Scientist: The antibody covers a strand-rich face of an Arm DNA-binding domain-containing protein from Paenibacillaceae, along with nearby loops and part of a helix. The sequences come first.
Target: MIPRRDESIFTSCQVLKINDKGVLQIMEETTQGERINRPITPQDWKDIEKKLHDFYDRVELICDGYYVSLVLRRYGQFRNVIAVYVNGVIEGKWWIEDCEERRRFFCPRTKDMMTKKDKADLKKISKKMLKEMEAKSKYTHYEPYWSSFRLLKSHLIKNNKVIEMVVTNANE
Starting antibody, heavy then light variable domain: VH: QVQLQQSGAELSKPGASVKMSCKASGYGLNYFRMHWIKQRPGQGLEWIGYILAGRGKTEYNQNFKDKATLTADKSSSTAYMELSSLTSEDSAVYYCARWGVPPSYWGQGTTLTVSS VL: DIQLTQSPSSLAVSAGDNVTMSCKSSQSFFFKPLEFHFLAWYQQKPGQSPKLLIYWATDRASGVPDRFTGSGSGTDFTLTISRVQVEDLAIYYCHQSFLPHTFGGGTKLEIK

In silico complex, binder last:
Amino acid sequence: MIPRRDESIFTSCQVLKINDKGVLQIMEETTQGERINRPITPQDWKDIEKKLHDFYDRVELICDGYYVSLVLRRYGQFRNVIAVYVNGVIEGKWWIEDCEERRRFFCPRTKDMMTKKDKADLKKISKKMLKEMEAKSKYTHYEPYWSSFRLLKSHLIKNNKVIEMVVTNANE
Amino acid sequence: QVQLQQSGAELSKPGASVKMSCKASGYGLNYFRMHWIKQRPGQGLEWIGYILAGRGKTEYNQNFKDKATLTADKSSSTAYMELSSLTSEDSAVYYCARWGVPPSYWGQGTTLTVSS
Amino acid sequence: DIQLTQSPSSLAVSAGDNVTMSCKSSQSFFFKPLEFHFLAWYQQKPGQSPKLLIYWATDRASGVPDRFTGSGSGTDFTLTISRVQVEDLAIYYCHQSFLPHTFGGGTKLEIK
Repeated sequence: MIPRRDESIFTSCQVLKINDKGVLQIMEETTQGERINRPITPQDWKDIEKKLHDFYDRVELICDGYYVSLVLRRYGQFRNVIAVYVNGVIEGKWWIEDCEERRRFFCPRTKDMMTKKDKADLKKISKKMLKEMEAKSKYTHYEPYWSSFRLLKSHLIKNNKVIEMVVTNANE
Repeated sequence: QVQLQQSGAELSKPGASVKMSCKASGYGLNYFRMHWIKQRPGQGLEWIGYILAGRGKTEYNQNFKDKATLTADKSSSTAYMELSSLTSEDSAVYYCARWGVPPSYWGQGTTLTVSS
Repeated sequence: DIQLTQSPSSLAVSAGDNVTMSCKSSQSFFFKPLEFHFLAWYQQKPGQSPKLLIYWATDRASGVPDRFTGSGSGTDFTLTISRVQVEDLAIYYCHQSFLPHTFGGGTKLEIK
């Protein structure tokens, strides 16, 4: 019996593109090559940083199995930020509920709920009590964008064990 | 060329279970959520939940936590929904959909009829 | 628990008319960092699955005619259809994707 021929799998490359309004969209493309993931290199990080100076480019990574898209976006009139899309979306509940996605990919900001006066007053009573209350008065929330590529890179490396480039085999 | 092809109509009895399928072609299930939506005759749309197969992650509408079970077979690019302990309230058209950033893709729907 | 209230529940108009329908929510969906709302509009023609018309409150999906306009902010959103055509006979649903997903009850548009 002749073995069955493997069915040809032309996987449409689902590419996230920026439309005319600067909005991220999924565009369907058919490719002849397979999508190949490979470990990220130091040179890749340099290339990513250069690429993120273009509003209409984006970078696609696989971070511990998450499909991550990095996109330069305008924030207000005078700032640019790097937005992070996870599996094709930014989900509103990631702002209000603790979840793996926001810890891995959003920019953490910690606020101290004690004022300088609060700390000074408590220190007069007990240095031990001040130290304990300081530890309990900190609150972390997450912003869905990054102002610094260097901090974003650091955060991704710290919080993801395997980071891969999505590479289409274009050679031969 | 993305298509979501759902399984055919189902006729079931109260108390039984049913499992319907949604085959995705033109994209892989690993990286994008597959949503399931219920529409009872003459009524609106109700979100059931999603599966993100590559992460083994599911999320359910509270109203469906004890009713629906979402699974997927990555090798066949097929998502499944099983509905248990069927009642007449479960008679509806059920859609699978991929949405988030545009475009959105919807299956053609699977009609479930639960009759005694 | 986010509620979406659509009004009117139905309306009937003549071809060529302009129509407006409303979706009101119990909570804002504004995502300030990227300046969009987590609100979409869907069209469902008889016997068909829903089709995306508008996402992020105002942005038309690919292939949607420009006579469909989404507007609004905060908690009040509007779909406007100018020069209504016979093929616009459908039920129109709003949908929020902020926490996690809710659909409005729909507005049925009939063409006299």
What does that surface offer a binder?

Colleague: A mixture. The target shows aromatic and greasy side chains (Ile62, Tyr66, Tyr67, Tyr85, Ile90, Trp95) among acids (Asp64, Glu91, Glu101) and bases (Arg58, Lys93). In the starting model, heavy Arg33 pairs with the target's Glu91, heavy Lys57 with Glu101, and light Phe38 lies against Ile90 and Gly92. All structures and binding outcomes here are computed predictions, not laboratory results.

Scientist: Trial 1 combines heavy Gly100Asp, in CDR-H3, with light Phe31Met/Glu35Gln, in CDR-L1. How does it fare against the start?

Colleague: It is predicted to bind better, so all three edits enter the parent. Heavy Asp100 now rests against the target's Val89, which Gly100 only grazed. Light Met31 keeps Trp95 but gives up Ile90 and Pro144, and light Gln35 loses a slight touch on Gly76. These mixed changes don't show which edit helps.

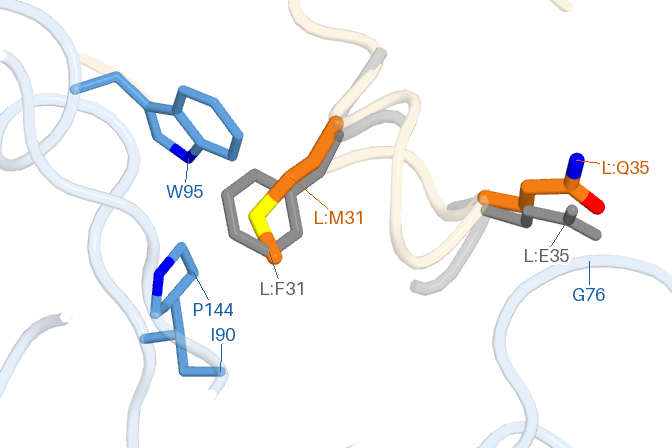
Light Phe31Met/Glu35Gln near the target's Gly76, Ile90, Trp95 and Pro144, with old side chains gray, new ones orange and target residues blue. Only one of the repeated predictions is pictured each time, with dashes for its possible hydrogen bonds; the text counts only contacts that most of the models share.

Scientist: Trial 2 takes heavy Leu29Phe/Asn30Gln in CDR-H1, heavy Pro103Lys in CDR-H3 and light Phe36Val in CDR-L1. What happens?

Colleague: It is predicted to bind about as well as the parent, which stays. Heavy Asn30 loses its hydrogen bond and packing with the target's Ser8, and heavy Pro103 its packing on Ile26; none of the four new side chains holds a steady contact. As the pose shifts, light Pro33 and Leu34 gain packing on Pro144, which may offset those losses.

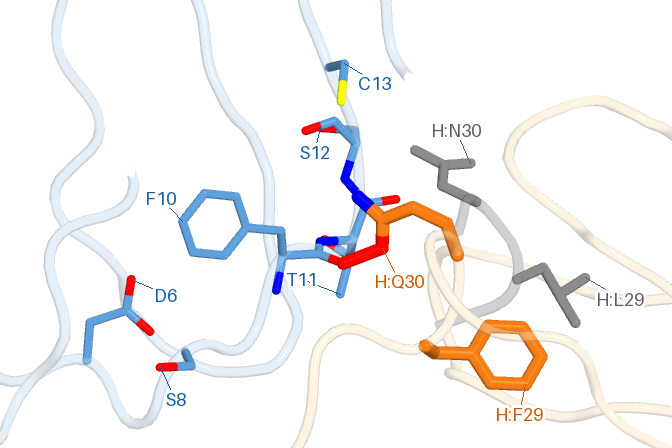
Heavy Leu29Phe/Asn30Gln near the target's Asp6, Ser8, Phe10, Thr11, Ser12 and Cys13.

Scientist: Trial 3 changes heavy Gly28Leu (CDR-H1), heavy Asp100Glu/Val101Thr (CDR-H3) and light Asp59Asn (CDR-L2). Better or worse?

Colleague: Worse, by prediction, and the parent stands. Light Asp59 had a salt bridge with the target's Lys21 and a hydrogen bond to Asn19; Asn59 has neither. Heavy Val101 packed on Gln25, Ile26 and Gly88, while Thr101 only grazes Tyr85 and Gly88. Heavy Glu100 moves from Val89 to Gly88, and Leu28 finds only slight contact. Losing the charge at light 59 probably hurts, though four edits share the result.

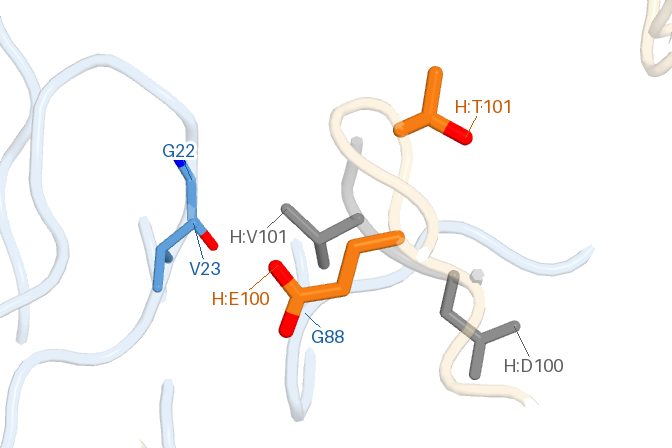
Heavy Asp100Glu/Val101Thr near the target's Gly22, Val23 and Gly88, with the old binder laid onto the new pose.

Scientist: Trial 4 pairs heavy Gly28Gln, in CDR-H1, with light Thr58Gln, in CDR-L2. Where does that land?

Colleague: This pair is predicted to bind worse than the parent, so neither edit is kept. Light Thr58 loses its hydrogen bond to the target's Lys21, and neither glutamine finds a steady partner. Heavy Arg55 also loses a salt bridge with the target's Glu100. Fewer polar contacts may explain the drop.

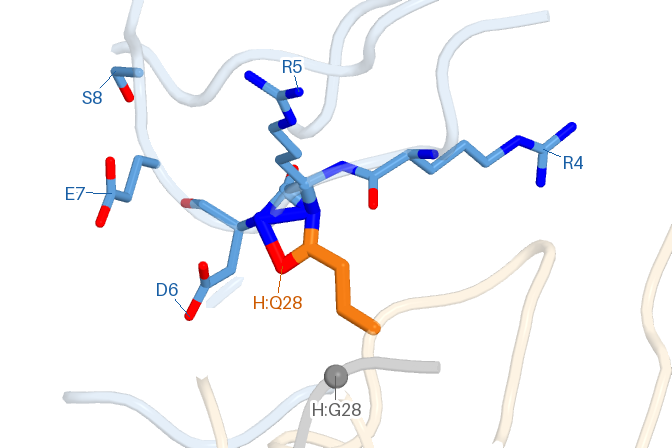
Heavy Gly28Gln near the target's Arg4, Arg5, Asp6, Glu7 and Ser8.

Scientist: Trial 5 puts two edits side by side in CDR-H3: heavy Pro102His/Pro103Arg. And the outcome?

Colleague: The pair is predicted to bind better and becomes part of the parent. Pro102 gives up packing on the target's Gln25 and a backbone hydrogen bond with Ile26; His102 instead hydrogen-bonds to Tyr85. Arg103 finds no steady contact. The pose shifts, and neighboring heavy Val101 now packs on Tyr85 and Val89. That added greasy contact may be what helps.

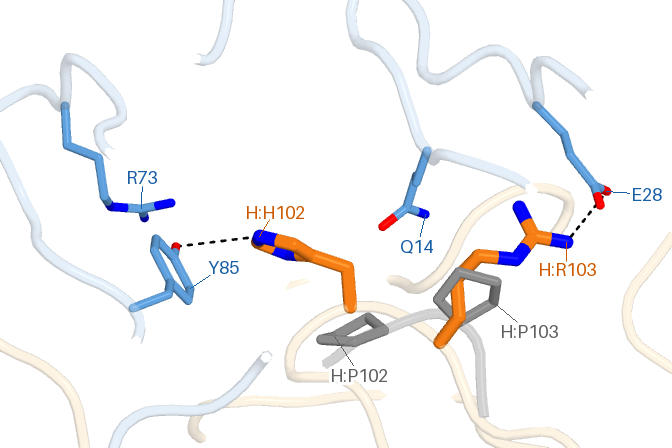
Heavy Pro102His/Pro103Arg near the target's Gln14, Glu28, Arg73 and Tyr85, with the old binder laid onto the new pose.

Scientist: Trial 6 is heavy Asp100Gly/His102Pro, restoring the starting residues at two CDR-H3 positions while Arg103 stays. What is the effect?

Colleague: It is predicted to bind worse, and the parent keeps Asp100 and His102. The hydrogen bond from His102 to the target's Tyr85 goes, and Pro102 packs on Gln14 instead. Heavy Val101 also loses Tyr85 and Val89, a plausible cause, but the two edits can't be separated.

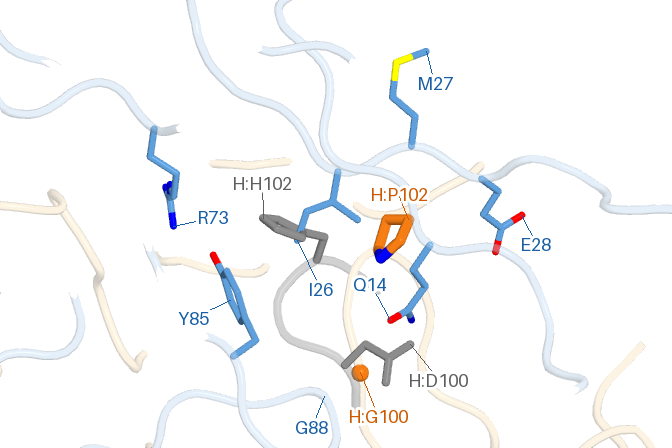
Heavy Asp100Gly/His102Pro near the target's Gln14, Ile26, Met27, Glu28, Arg73, Tyr85 and Gly88.

Scientist: Trial 7 joins heavy Gly28Leu/Phe32Pro, in CDR-H1, to heavy Arg55Asn, in CDR-H2. What does the prediction say?

Colleague: Far worse binding; the parent is unchanged. The model can't settle on a placement, so there are no new contacts to interpret. In the parent, heavy Phe32 packs on the target's Tyr67, Asn87 and Gly88, while Arg55 hydrogen-bonds to Tyr66 and to the backbone of Asp64. Proline has no aromatic ring and asparagine no charge, so both positions are suspects.

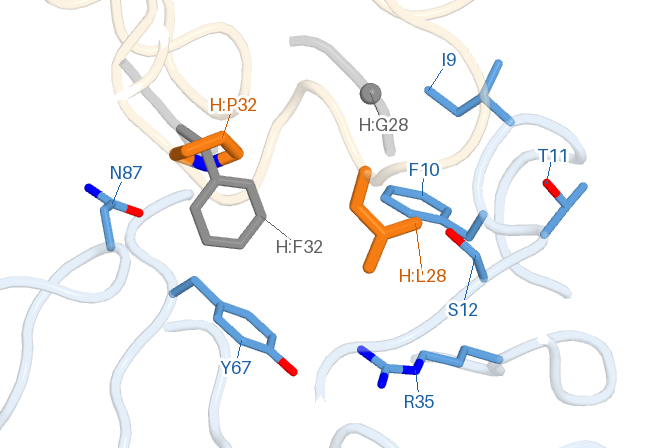
Heavy Gly28Leu/Phe32Pro near the target's Ile9, Phe10, Thr11, Ser12, Arg35, Tyr67 and Asn87.

Scientist: Trial 8 has heavy Asn30Asp (CDR-H1), heavy Asp100Ser (CDR-H3) and light Ser62Lys (CDR-L2). Does the parent change?

Colleague: No, the trial is predicted to bind worse. Asp100 and Ser100 both merely graze the target's Gly88, and the other two positions have no steady contact before or after. The contacts leave this result unexplained.

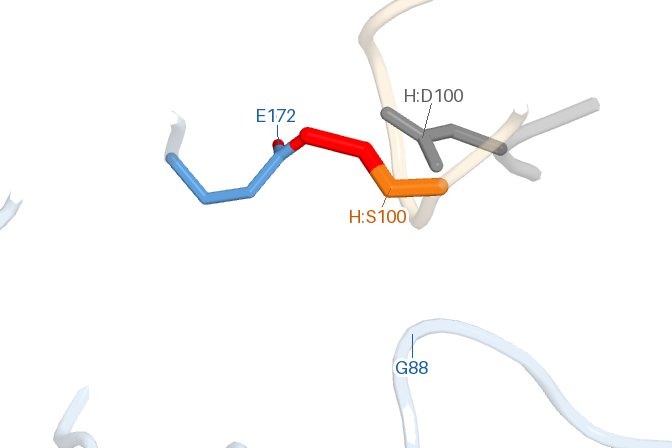
Heavy Asp100Ser near the target's Gly88 and Glu172.

Scientist: Trial 9 tests heavy His102Asn, in CDR-H3, with light Pro33Val, in CDR-L1. How does it compare?

Colleague: It is predicted to bind about equally well, and the parent stays as it is. Asn102 loses the hydrogen bond to the target's Tyr85 and only brushes Gln14. Light Val33 keeps Tyr145 but not Pro144. The backbone of light Leu34 gains a hydrogen bond to Arg73, which may compensate. The His102 hydrogen bond therefore doesn't look essential.

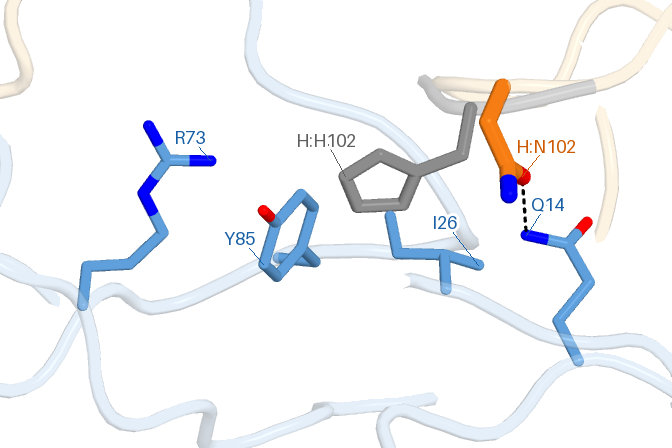
Heavy His102Asn near the target's Gln14, Ile26, Arg73 and Tyr85.

Scientist: Trial 10 pairs heavy Leu52Ser, in CDR-H2, with light Ser62Ile, in CDR-L2. What follows?

Colleague: The predicted binding is worse, and neither edit is kept. Light Ile62 gains packing on the target's Ile26, Met27 and Glu28, where Ser62 touched nothing. Heavy Ser52 loses Leu52's slight touch on Asn87. That loss seems too small to account for the result, so the cause stays open.

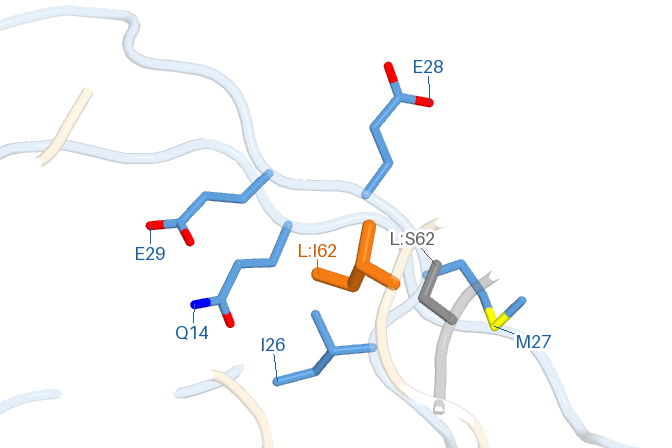
Light Ser62Ile near the target's Gln14, Ile26, Met27, Glu28 and Glu29.

Scientist: Trial 11 takes heavy Tyr31His, in CDR-H1, plus heavy His102Tyr/Tyr105Lys, in CDR-H3. And this one?

Colleague: It too is predicted to bind worse than the parent, which carries on. Tyr31 hydrogen-bonds to the target's Asp6 and packs on Asp6, Ile62 and Tyr67; His31 keeps only the Tyr67 packing, with a new backbone hydrogen bond to Asn87. Tyr102 swaps the Tyr85 hydrogen bond for packing on Arg58, and position 105 has no steady contact either way. The smaller ring at 31 probably covers less of the greasy patch.

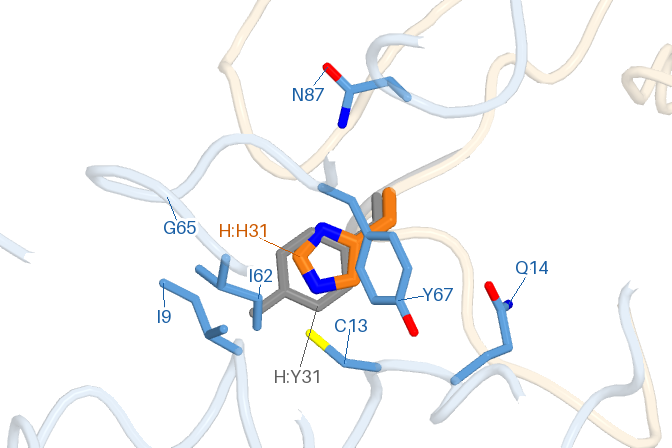
Heavy Tyr31His near the target's Ile9, Cys13, Gln14, Ile62, Gly65, Tyr67 and Asn87, with the old binder laid onto the new pose.

Scientist: Trial 12 makes two neighboring edits in CDR-H1: heavy Phe32His/Arg33Ala. What is the result?

Colleague: The pair is predicted to bind far worse, so the parent keeps Phe32 and Arg33. His32 holds the target's Tyr67 but loses Asn87 and Gly88. Ala33 has no steady contact, where Arg33 had a salt bridge with Glu91. Alanine can't replace that charge, a likely part of the loss.

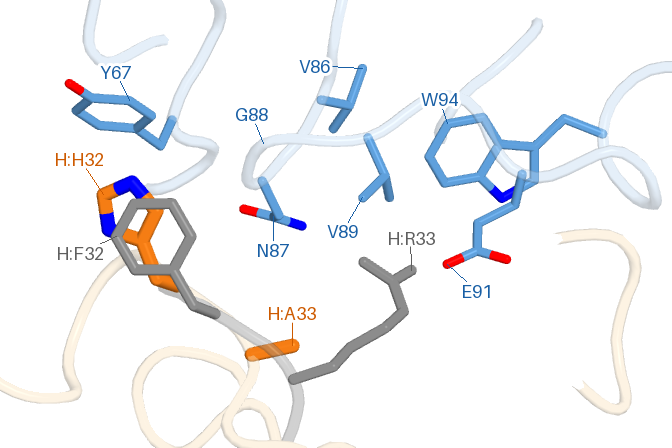
Heavy Phe32His/Arg33Ala near the target's Tyr67, Val86, Asn87, Gly88, Val89, Glu91 and Trp94.

Scientist: Trial 13 combines heavy Leu52Ile, in CDR-H2, with light Phe38Ile, in CDR-L1, and light Ser97Ala/Phe98Tyr, in CDR-L3. Where does it end up?

Colleague: Far worse than the parent, by prediction, so none of the four is adopted. Light Phe38 packs on the target's Ile90, Glu91 and Gly92, but Ile38 only grazes Gly92. Light Tyr98 keeps Gly92 and Ile96 and adds Lys93, while heavy 52 and light 97 make slight contacts before and after. Losing the broad aromatic ring at light 38 is the likeliest cause, though not an isolated one.

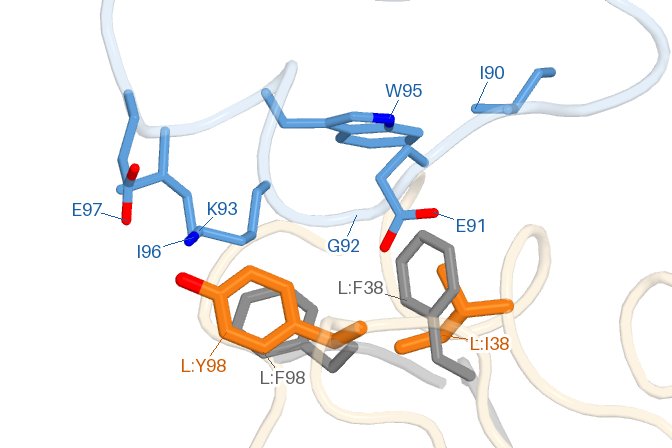
Light Phe38Ile/Phe98Tyr near the target's Ile90, Glu91, Gly92, Lys93, Trp95, Ile96 and Glu97.

Scientist: Trial 14 brings heavy Gly28Arg/Arg33Gln, in CDR-H1, and light Ser97Thr/His101Tyr, in CDR-L3. How does it do?

Colleague: It is predicted to bind better, and all four edits join the parent. Heavy Arg28 packs on the target's Arg35 and hydrogen-bonds to its backbone and to Asn37; Gly28 had no steady contact. Gln33 trades the salt bridge with Glu91 for a hydrogen bond, and adds packing on Val89. Light Thr97 and Tyr101 make only slight contacts. Arg28's long, polar side chain may contribute most, but the edits aren't separated.

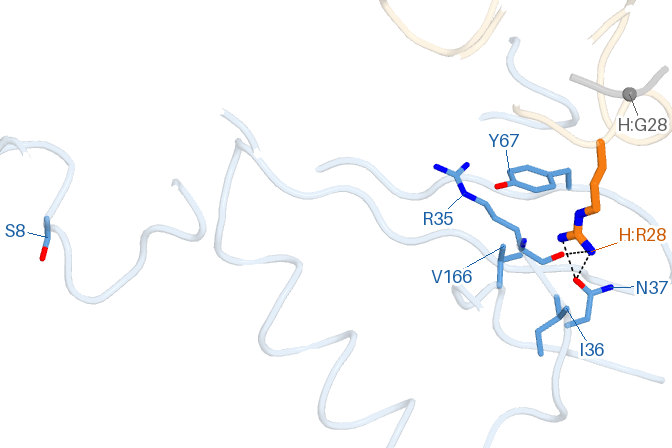
Heavy Gly28Arg near the target's Ser8, Arg35, Ile36, Asn37, Tyr67 and Val166.

Scientist: Which design is best overall, and what does this target want from a binder?

Colleague: The design from trial 14 is the best, and it is predicted to bind far better than the start.
Final antibody, heavy then light variable domain: VH: QVQLQQSGAELSKPGASVKMSCKASGYRLNYFQMHWIKQRPGQGLEWIGYILAGRGKTEYNQNFKDKATLTADKSSSTAYMELSSLTSEDSAVYYCARWDVHRSYWGQGTTLTVSS VL: DIQLTQSPSSLAVSAGDNVTMSCKSSQSFFMKPLQFHFLAWYQQKPGQSPKLLIYWATDRASGVPDRFTGSGSGTDFTLTISRVQVEDLAIYYCHQTFLPYTFGGGTKLEIK

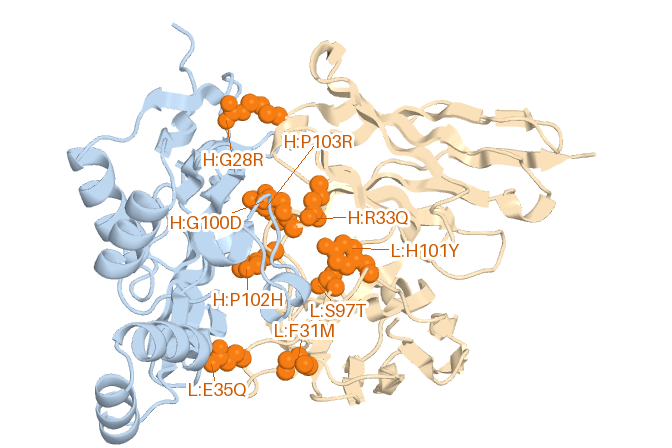
The whole final complex, with the target pale blue, the binder pale orange and the side chains that differ from the start shown as orange spheres.

Colleague: The predictions favor an aromatic core: heavy Tyr31 and Phe32 against the target's Ile62 and Tyr67, and light Phe38 against Ile90, Gly92 and Trp95. Smaller or non-aromatic replacements there appear only in losing trials, always alongside other edits.

Polar and charged side chains work around that core. Heavy 28 favors arginine; leucine and glutamine there come with worse results. Heavy 33 needs a side chain that reaches Glu91, as arginine and glutamine do and alanine doesn't. Heavy Arg55 is worth keeping for Asp64 and Tyr66. Heavy Lys57 and Glu59 pair with Glu101 and Lys93, though neither was varied.

Heavy Asp100 finally pairs with Arg58, and glutamate, glycine and serine there all sit in losing trials. Light Asp59 ends up paired with Arg73, so its negative charge looks useful. Heavy 102 is more tolerant, since asparagine does about as well as histidine. What to avoid is trimming the aromatic core or removing charges that have a partner.